# Side-chain swaps in a minibinder against nucleoid-associated protein ckrop_0143

The target was nucleoid-associated protein ckrop_0143 from Corynebacterium kroppenstedtii.

Target sequence: MAEPDFNEIMAQAQQMQEELQRVQGEIAQSEISGSAGNGLVKVTMKGTGEVTNVTIDKSVVDPDDVDTLQDLVLGALQDANTALQSYAQEKMGPFSQALG

Starting binder: SFDLFDADLFDEDEFEDFVDYIFAEFKRLGVNPAFLRYLREYAKLYKRLLRRLRDAYKRADPRQRRRIRRLAKQLREQFQQQAIEQLARFRRRR

A model of the two together, with the target as the first chain:
């Protein structure tokens, strides 16, 4: 027989489904961090993208310069979104190649 | 009658319609675009998995077809159940 055995195809499909489900659950349960200003603002989100924490260094809290704080918060959120994308791609990349 | 060994288990249009419905609901609920992006990749990988079973089904004898049908039904139901549970979680968060 030149092609994979039928039992191997069935087992591979079930194993791959179980691994995909496990990886999706792992990503959704993960905690992802992003920052801006070399740590002056940090955000934490779940793998679902829900923001669960924000920390802001007092040095950037200035009523006369709200623009800088706004830029840092936006930057930290963008960094967290990029980190989520990179993490998910690393976890799912092998399946994309294997399923071709 | 309601046998799932027919085209319904391997109907790509029906699968894509379900995915489109779920993703439209996620978007309406304001789900993070980065999360949506990887969920789309997850759905595409699931579709490819079902395609491999469909291709095997086409070449299979009757006994093998019954086993493929059972597995394809399980995979589809697990995917659909997981998607619905995920949607319910976001609805509880507003």
């Amino acid at each position: 027989m030149a092609e994979p055995d039928f039992n191997e195809i069935m087992a591979q499909a079930q194993q791959m489904q179980e691994e995909l489900q496990r990886v999706q659950g792992e990503i959704a349960q993960s905690e992802i961090s992003g920052s801006a200003g070399n740590g002056l603002v940090k955000v934490t989100m779940k793998g679902t993208g829900e923001v669960t924490n924000v920390t802001i260094d007092k040095s950037v809290v200035d009523p006369d310069d709200v623009d800088t704080l706004q830029d840092l918060v936006l930057g930290a959120l963008q960094d967290a979104n990029t980190a989520l994308q990179s993490y998910a791609q690393e976890k799912m990349g092998p399946f994309s190649q294997a399923l071709g | 009658s309601f046998d799932l060994f027919d085209a319904d288990l391997f109907d790509e249009d029906e699968f894509e319609d379900f995915v489109d419905y779920i993703f439209a609901e996620f978007k309406r609920l304001g789900v993070n675009p980065a999360f949506l992006r990887y969920l789309r990749e997850y759905a595409k990988l699931y579709k490819r998995l079902l395609r491999r079973l469909r291709d095997a089904y086409k070449r299979a004898d009757p006994r093998q077809r019954r086993r493929i049908r059972r597995l394809a039904k399980q995979l589809r139901e697990q995917f659909q159940q997981q998607a619905i549970e995920q949607l319910a979680r976001f609805r509880r968060r507003r």

Every structure and effect described here was computed, not measured, with outcomes resting on how a prediction model scored the interface.

## Step 1. Position 82

The first swap was Q to H at position 82, in the binder's fourth helix, where glutamine hydrogen-bonded to target Q24. Predicted binding was unchanged, and the starting design remained the current lead. Histidine kept the bond and also rested against Q24, so one polar side chain apparently substituted for another.

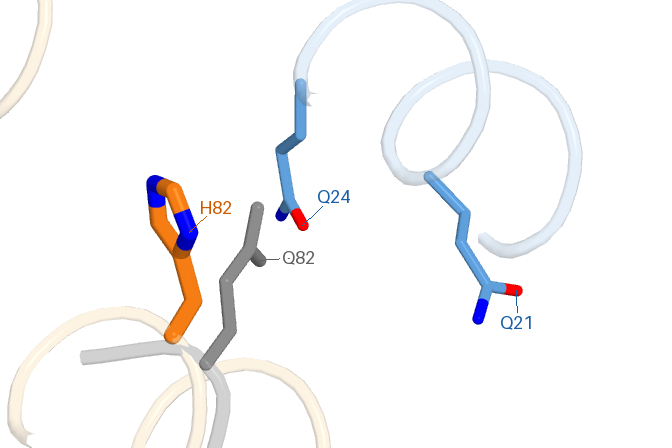
Q to H at position 82 near target Q21 and Q24, with the old side chain gray, the new one orange and target residues blue. These views use one predicted model apiece and draw its polar contacts as dashes; the text counts only contacts that most of the models share.

## Step 2. Positions 37 and 75

This step combined R to G at position 37, in the third helix, with L to Y at position 75, in the fourth. The arginine had grazed target Q85, and the leucine lay against target Q17. The variant came out level in the prediction and was not kept. Glycine made no lasting contact, while tyrosine reached target A13 as well as Q17, for no net benefit.

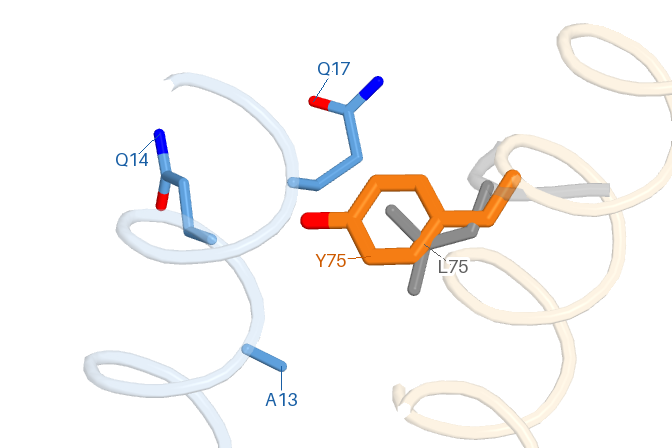
L to Y at position 75, with target A13, Q14 and Q17.

## Step 3. Positions 38 and 52

The third helix received Y to F at position 38 and R to F at position 52. The tyrosine had touched target Q24, I27, A88 and M92; the arginine lay against target L99 and hydrogen-bonded to the backbone of A98. The score hardly moved, and the current lead stayed. Binder F38 kept the tyrosine's partners, suggesting that the ring sufficed in this arrangement, while F52 turned to target I9 and A13.

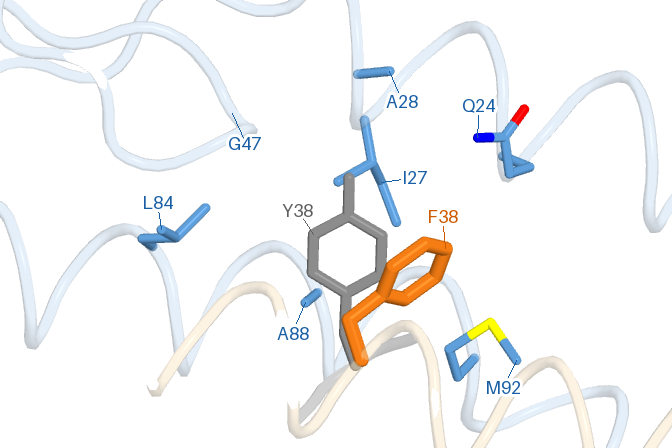
Y to F at position 38, with target Q24, I27, A28, G47, L84, A88 and M92.

## Step 4. Positions 67 and 90

In the fourth helix, R to Y at position 67 accompanied F to N at position 90. The arginine had leaned on target F6, and the phenylalanine brushed target T48. The pair was predicted to destabilize the complex and was dropped. The model could not place the variant reliably, so its contacts offered no explanation.

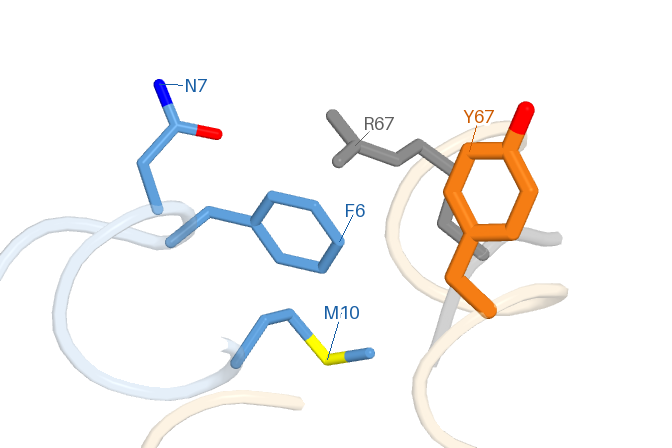
R to Y at position 67, with target F6, N7 and M10.

## Step 5. Positions 35 and 59

Next came F to M at position 35 and R to Q at position 59, both in the third helix. The phenylalanine had covered target loop residues G47 and T48, while the arginine only skimmed target E3. This design came out behind in the prediction. Methionine scarcely reached the loop, and glutamine had no persistent partner. A flat ring may suit that loop better than a flexible chain, although neither swap was tested alone.

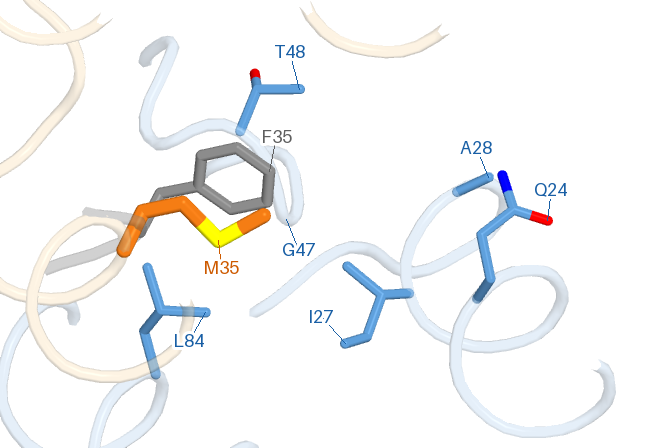
F to M at position 35, with target Q24, I27, A28, G47, T48 and L84.

## Step 6. Positions 34 and 67

A to P at position 34 was paired with R to Q at position 67. The alanine, early in the third helix, had touched target N81, L84 and Q85, with a backbone hydrogen bond to Q85; the arginine lay against target F6. Predicted binding was reduced, and both swaps were discarded. Glutamine still met F6, but proline lost N81 and the backbone bond, and binder N32 lost its hold on target G49 and N81. Proline's rigid ring and missing backbone NH may have disturbed this corner.

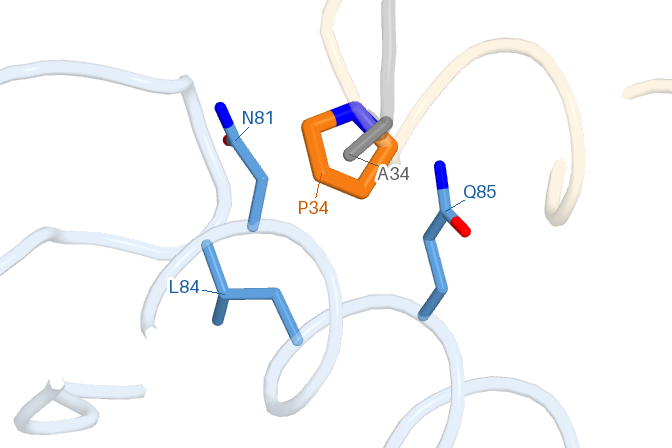
A to P at position 34, with target N81, L84 and Q85.

## Step 7. Positions 42 and 78

The swaps were Y to T at position 42, in the third helix, and Q to T at position 78, in the fourth. The tyrosine had rested on target L20, Q24 and M92, and the glutamine hydrogen-bonded to target Q17. The result was inferior by the score. Binder T78 kept that bond and added contact with target Q21, but T42 hardly reached the tyrosine's partners. Leaving this largely nonpolar patch uncovered was a plausible cause.

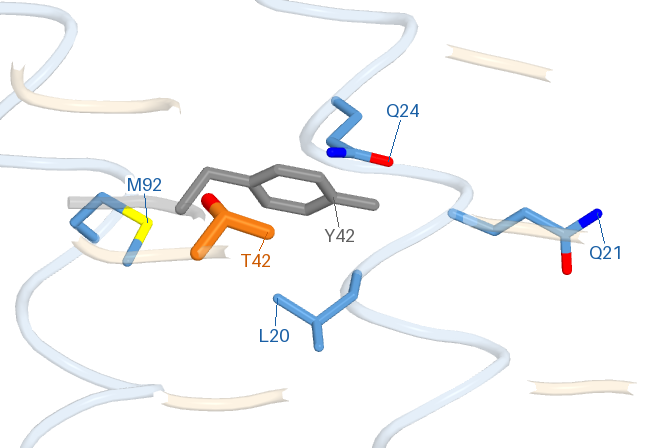
Y to T at position 42, with target L20, Q21, Q24 and M92.

## Step 8. Positions 64 and 93

Q to S at position 64 came with R to W at position 93. The glutamine, in the fourth helix, had touched target F6, and the arginine, in the binder's tail, formed a salt bridge with target E50. The variant was expected to be a much weaker binder and was set aside. Its placement was too uncertain to trace the loss to either swap.

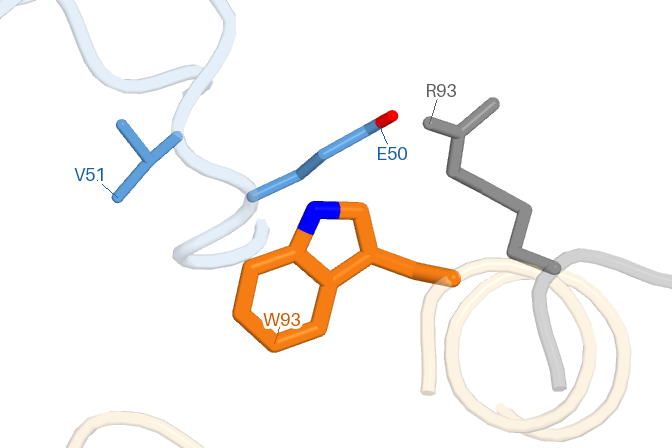
R to W at position 93, with target E50 and V51.

## Step 9. Position 93

R to L at position 93 was tested alone, again replacing the partner of target E50. Predicted binding was essentially unchanged, and the current lead stayed. Leucine made no lasting contact, so the salt bridge seemed dispensable, as exposed charge pairs often are. Its loss alone was therefore unlikely to explain step 8.

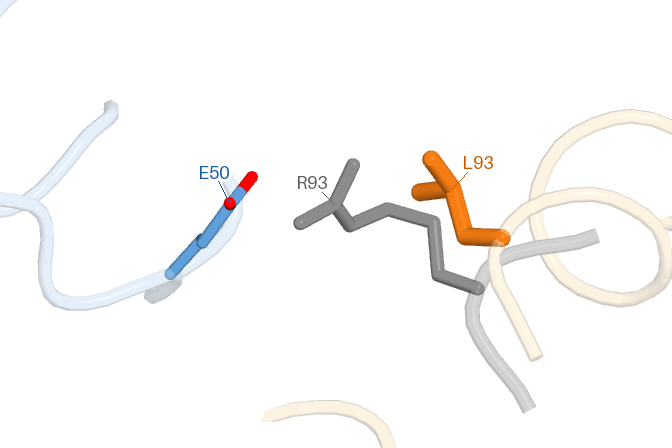
R to L at position 93, with target E50.

## Step 10. Positions 33 and 42

The third helix received P to K at position 33 and Y to F at position 42. The proline had no regular target partner, while the tyrosine touched target L20, Q24 and M92. The design came out far ahead in the prediction and became the current lead, carrying both swaps forward.

Lysine also stayed clear of the target. Phenylalanine kept the tyrosine's partners and added target V23 and I27. Binder Y38 shifted away from target M92 toward L84 and G47, hydrogen-bonding to the G47 backbone. Without a hydroxyl that is costly to bury, the ring at 42 probably settled deeper among the nonpolar residues, though this step could not separate the two swaps.

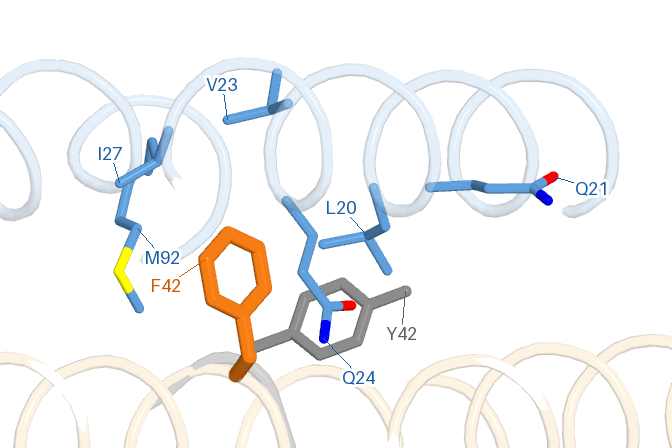
Y to F at position 42, with target L20, Q21, V23, Q24, I27 and M92.

## Step 11. Position 38

Y to F at position 38 was now tried in the current lead, where the tyrosine touched target I27, G47, L84 and A88 and bonded to the G47 backbone. Predicted binding was reduced, so tyrosine stayed. Phenylalanine could not make the bond and slid back toward target Q24 and M92, while binder F42 lost target V23 and I27. The hydroxyl apparently anchored the new arrangement, a role it had lacked at step 3.

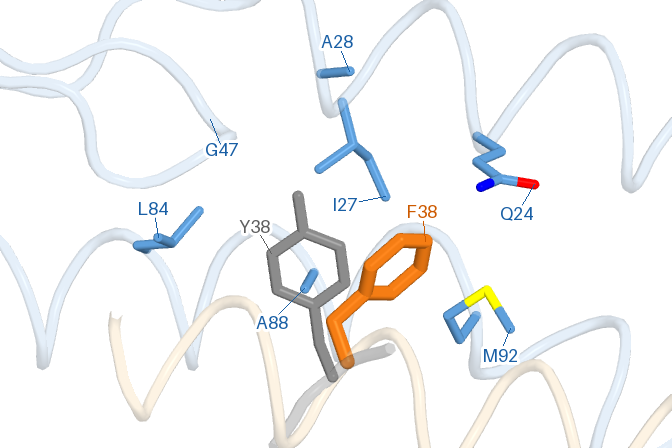
Y to F at position 38, with target Q24, I27, A28, G47, L84, A88 and M92.

## Step 12. Position 78

Q to N at position 78 shortened a side chain that had touched target Q17 and Q21, hydrogen-bonding to the side chain and backbone of Q17. The swap was predicted to stabilize the complex, and this design became the current lead. Asparagine bonded to Q21 instead. Binder Y46 gained a hydrogen bond to target Q24, and binder A34 regained target N81. The shorter amide may have fitted this row of glutamines better.

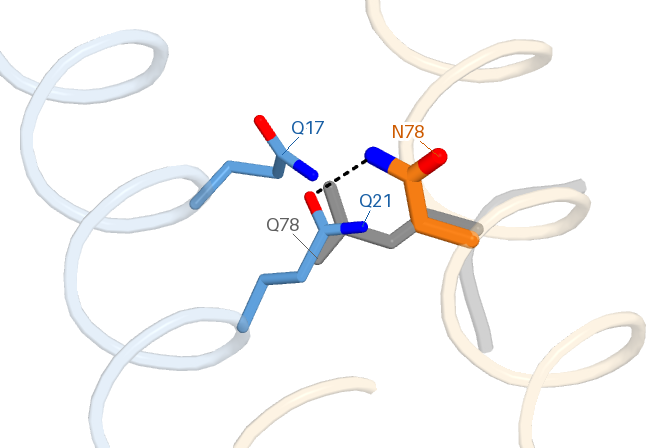
Q to N at position 78, with target Q17 and Q21.

## Step 13. Positions 38 and 42

Y to F at position 38 and F to Y at position 42 moved a hydroxyl between rings. Binder Y38 had bonded to the target G47 backbone, and F42 lay among target L20, V23, Q24, I27 and M92. The variant was far inferior by the score and was dropped. Binder F38 lost G47 and L84, and Y42 exchanged V23 and I27 for polar Q21. The hydroxyl's location evidently mattered.

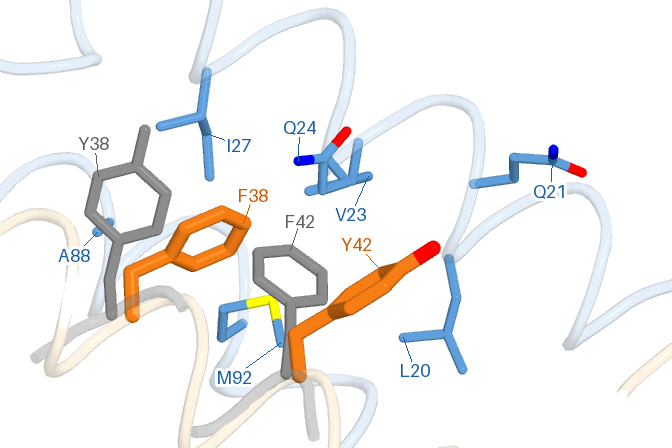
Y to F at position 38 and F to Y at position 42, with target L20, Q21, V23, Q24, I27, A88 and M92.

## Step 14. Position 42

F to Y at position 42 was then made alone, in the same nonpolar patch. Predicted binding was greatly reduced, and phenylalanine was retained. Tyrosine lost target V23 and I27, and binder Y38 lost its bond to target G47. Since K33 was still present, this reversal pointed to F42 as the main source of the gain in step 10.

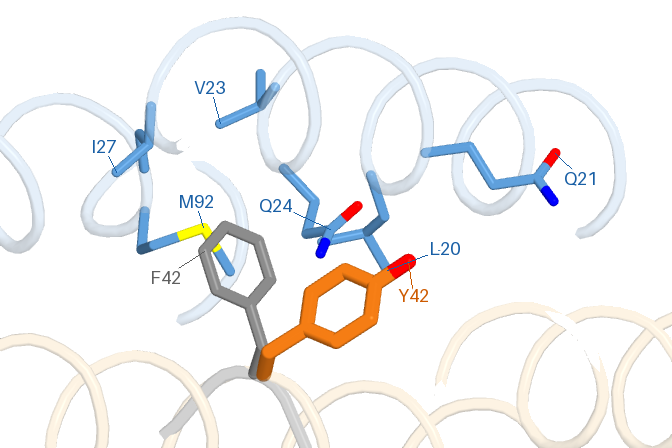
F to Y at position 42, with target L20, Q21, V23, Q24, I27 and M92.

## Step 15. Positions 42 and 64

F to L at position 42 replaced the ring in that patch, while Q to H at position 64 changed a neighbor of target F6. The design fell far behind in the prediction. Histidine kept F6 and added a hydrogen bond to target E3, but leucine touched only target Q24 and M92, and binder Y38 again lost target G47. Leucine was probably too small for the site, although the paired swap left that uncertain.

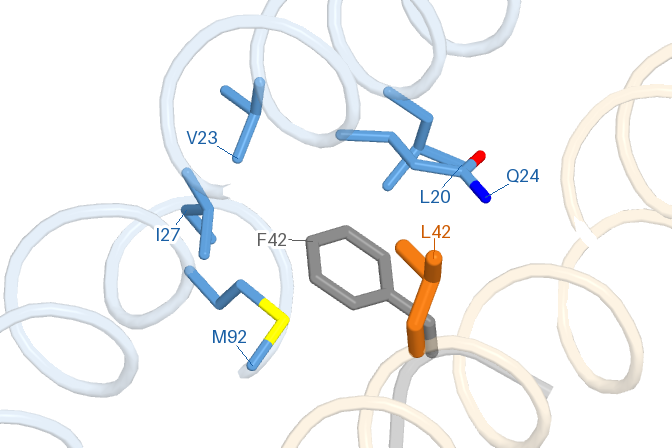
F to L at position 42, with target L20, V23, Q24, I27 and M92.

## Step 16. Position 46

Y to L at position 46, one helical turn beyond binder F42, replaced a residue that rested on target L20 and hydrogen-bonded to Q24. This was expected to be a far weaker binder, so tyrosine stayed. Leucine made no stable contact, and binder Y38 lost target G47 and L84. The tyrosine's reach and hydroxyl may both have helped hold the helix in position.

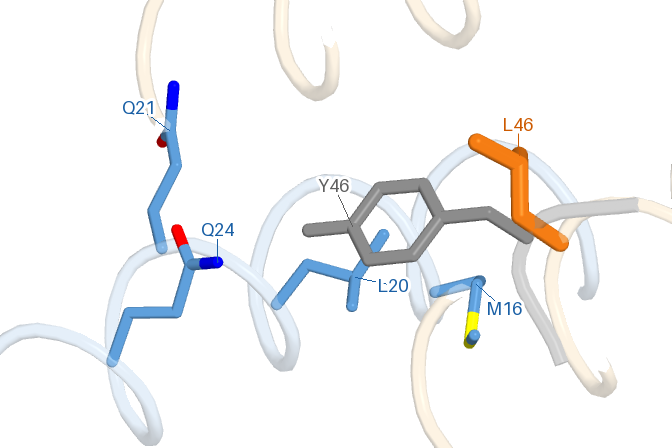
Y to L at position 46, with target M16, L20, Q21 and Q24.

## Step 17. Position 67

R to Q at position 67 returned on its own, with the arginine now touching target F6 and hydrogen-bonding to N7. The variant tied with the current lead in the prediction and was not adopted. Glutamine kept only F6, suggesting that charge and bond were both expendable and that proline had caused the loss in step 6.

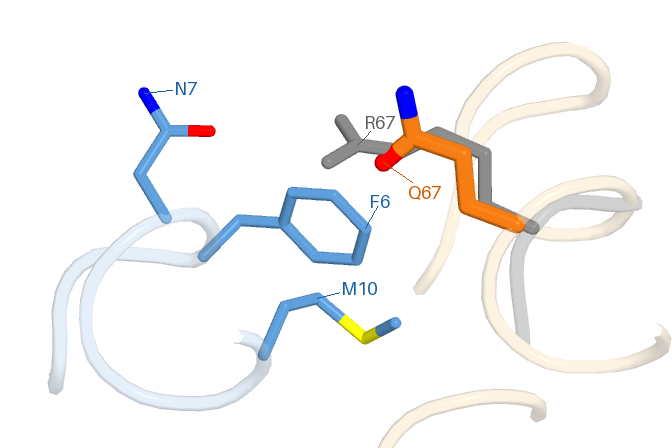
R to Q at position 67, with target F6, N7 and M10.

## Step 18. Positions 56 and 82

A to V at position 56, in the third helix, accompanied Q to E at position 82. The alanine had grazed target I9, and the glutamine lay against target Q24. Predicted binding stayed about the same, and neither swap was kept. Valine reached target M1, F6 and I9, while glutamate still met Q24. Extra contact near the target's possibly mobile N-terminus seemed to add little.

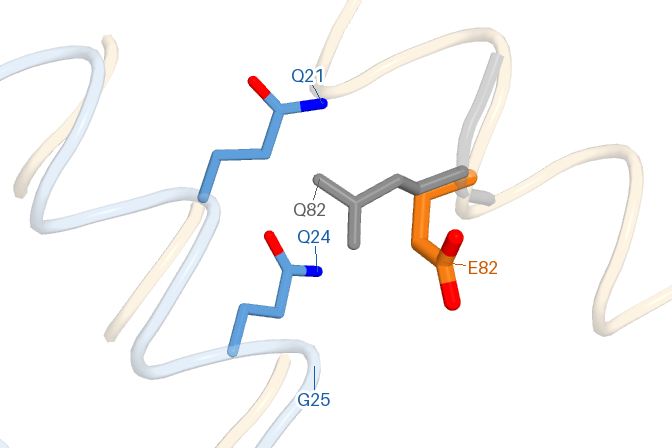
Q to E at position 82, with target Q21, Q24 and G25.

## Step 19. Position 93

R to H at position 93 replaced the arginine paired with target E50. The score was nearly the same, leaving the current lead in place. Histidine had no consistent partner, again suggesting that the salt bridge contributed little.

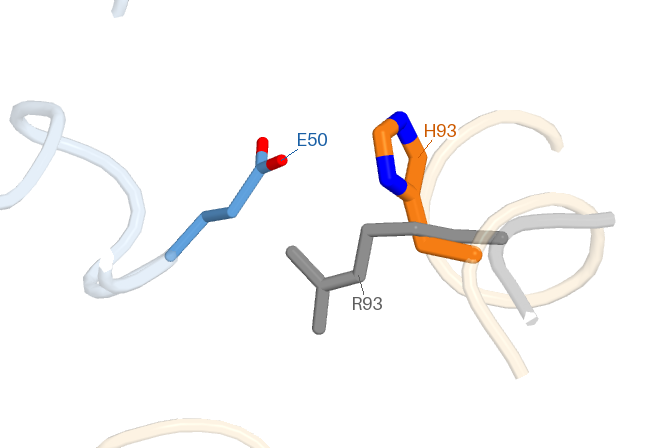
R to H at position 93, with target E50.

## What the predictions favor

The best design came from step 12 and carried K33, F42 and N78. It was far superior to the start by the score, with a confidently modelled interface.

Final binder: SFDLFDADLFDEDEFEDFVDYIFAEFKRLGVNKAFLRYLREFAKLYKRLLRRLRDAYKRADPRQRRRIRRLAKQLRENFQQQAIEQLARFRRRR

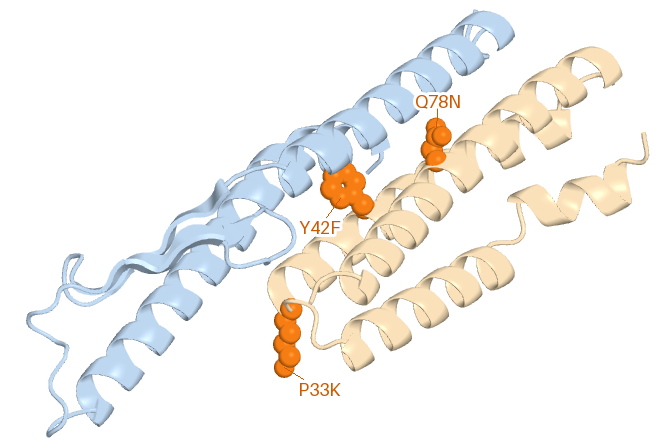
The final complex, with the target pale blue, the binder pale orange and side chains that differ from the start as orange spheres.

The predictions favor three aromatic residues on successive turns of the binder's third helix. Position 42 calls for phenylalanine, lying among target L20, V23, Q24, I27 and M92. Position 38 then prefers tyrosine, to bond to the target G47 backbone, and position 46 prefers tyrosine, to cover target L20 and bond to Q24. On the fourth helix, asparagine at 78 suits target Q21. Binder L45, L49, I68 and L71 extend the nonpolar contact along the target, but they were never varied.

The predictions argue against tyrosine at 42, phenylalanine at 38 alongside F42, and leucine at 46. Paired swaps also cast doubt on smaller residues at 42, proline at 34 and methionine at 35. Glutamine at 67, histidine at 82 and leucine or histidine at 93 were tolerated. The modelled target rewards well-seated central rings, with hydroxyls only where they fit, more than extra contacts or charges at its edges.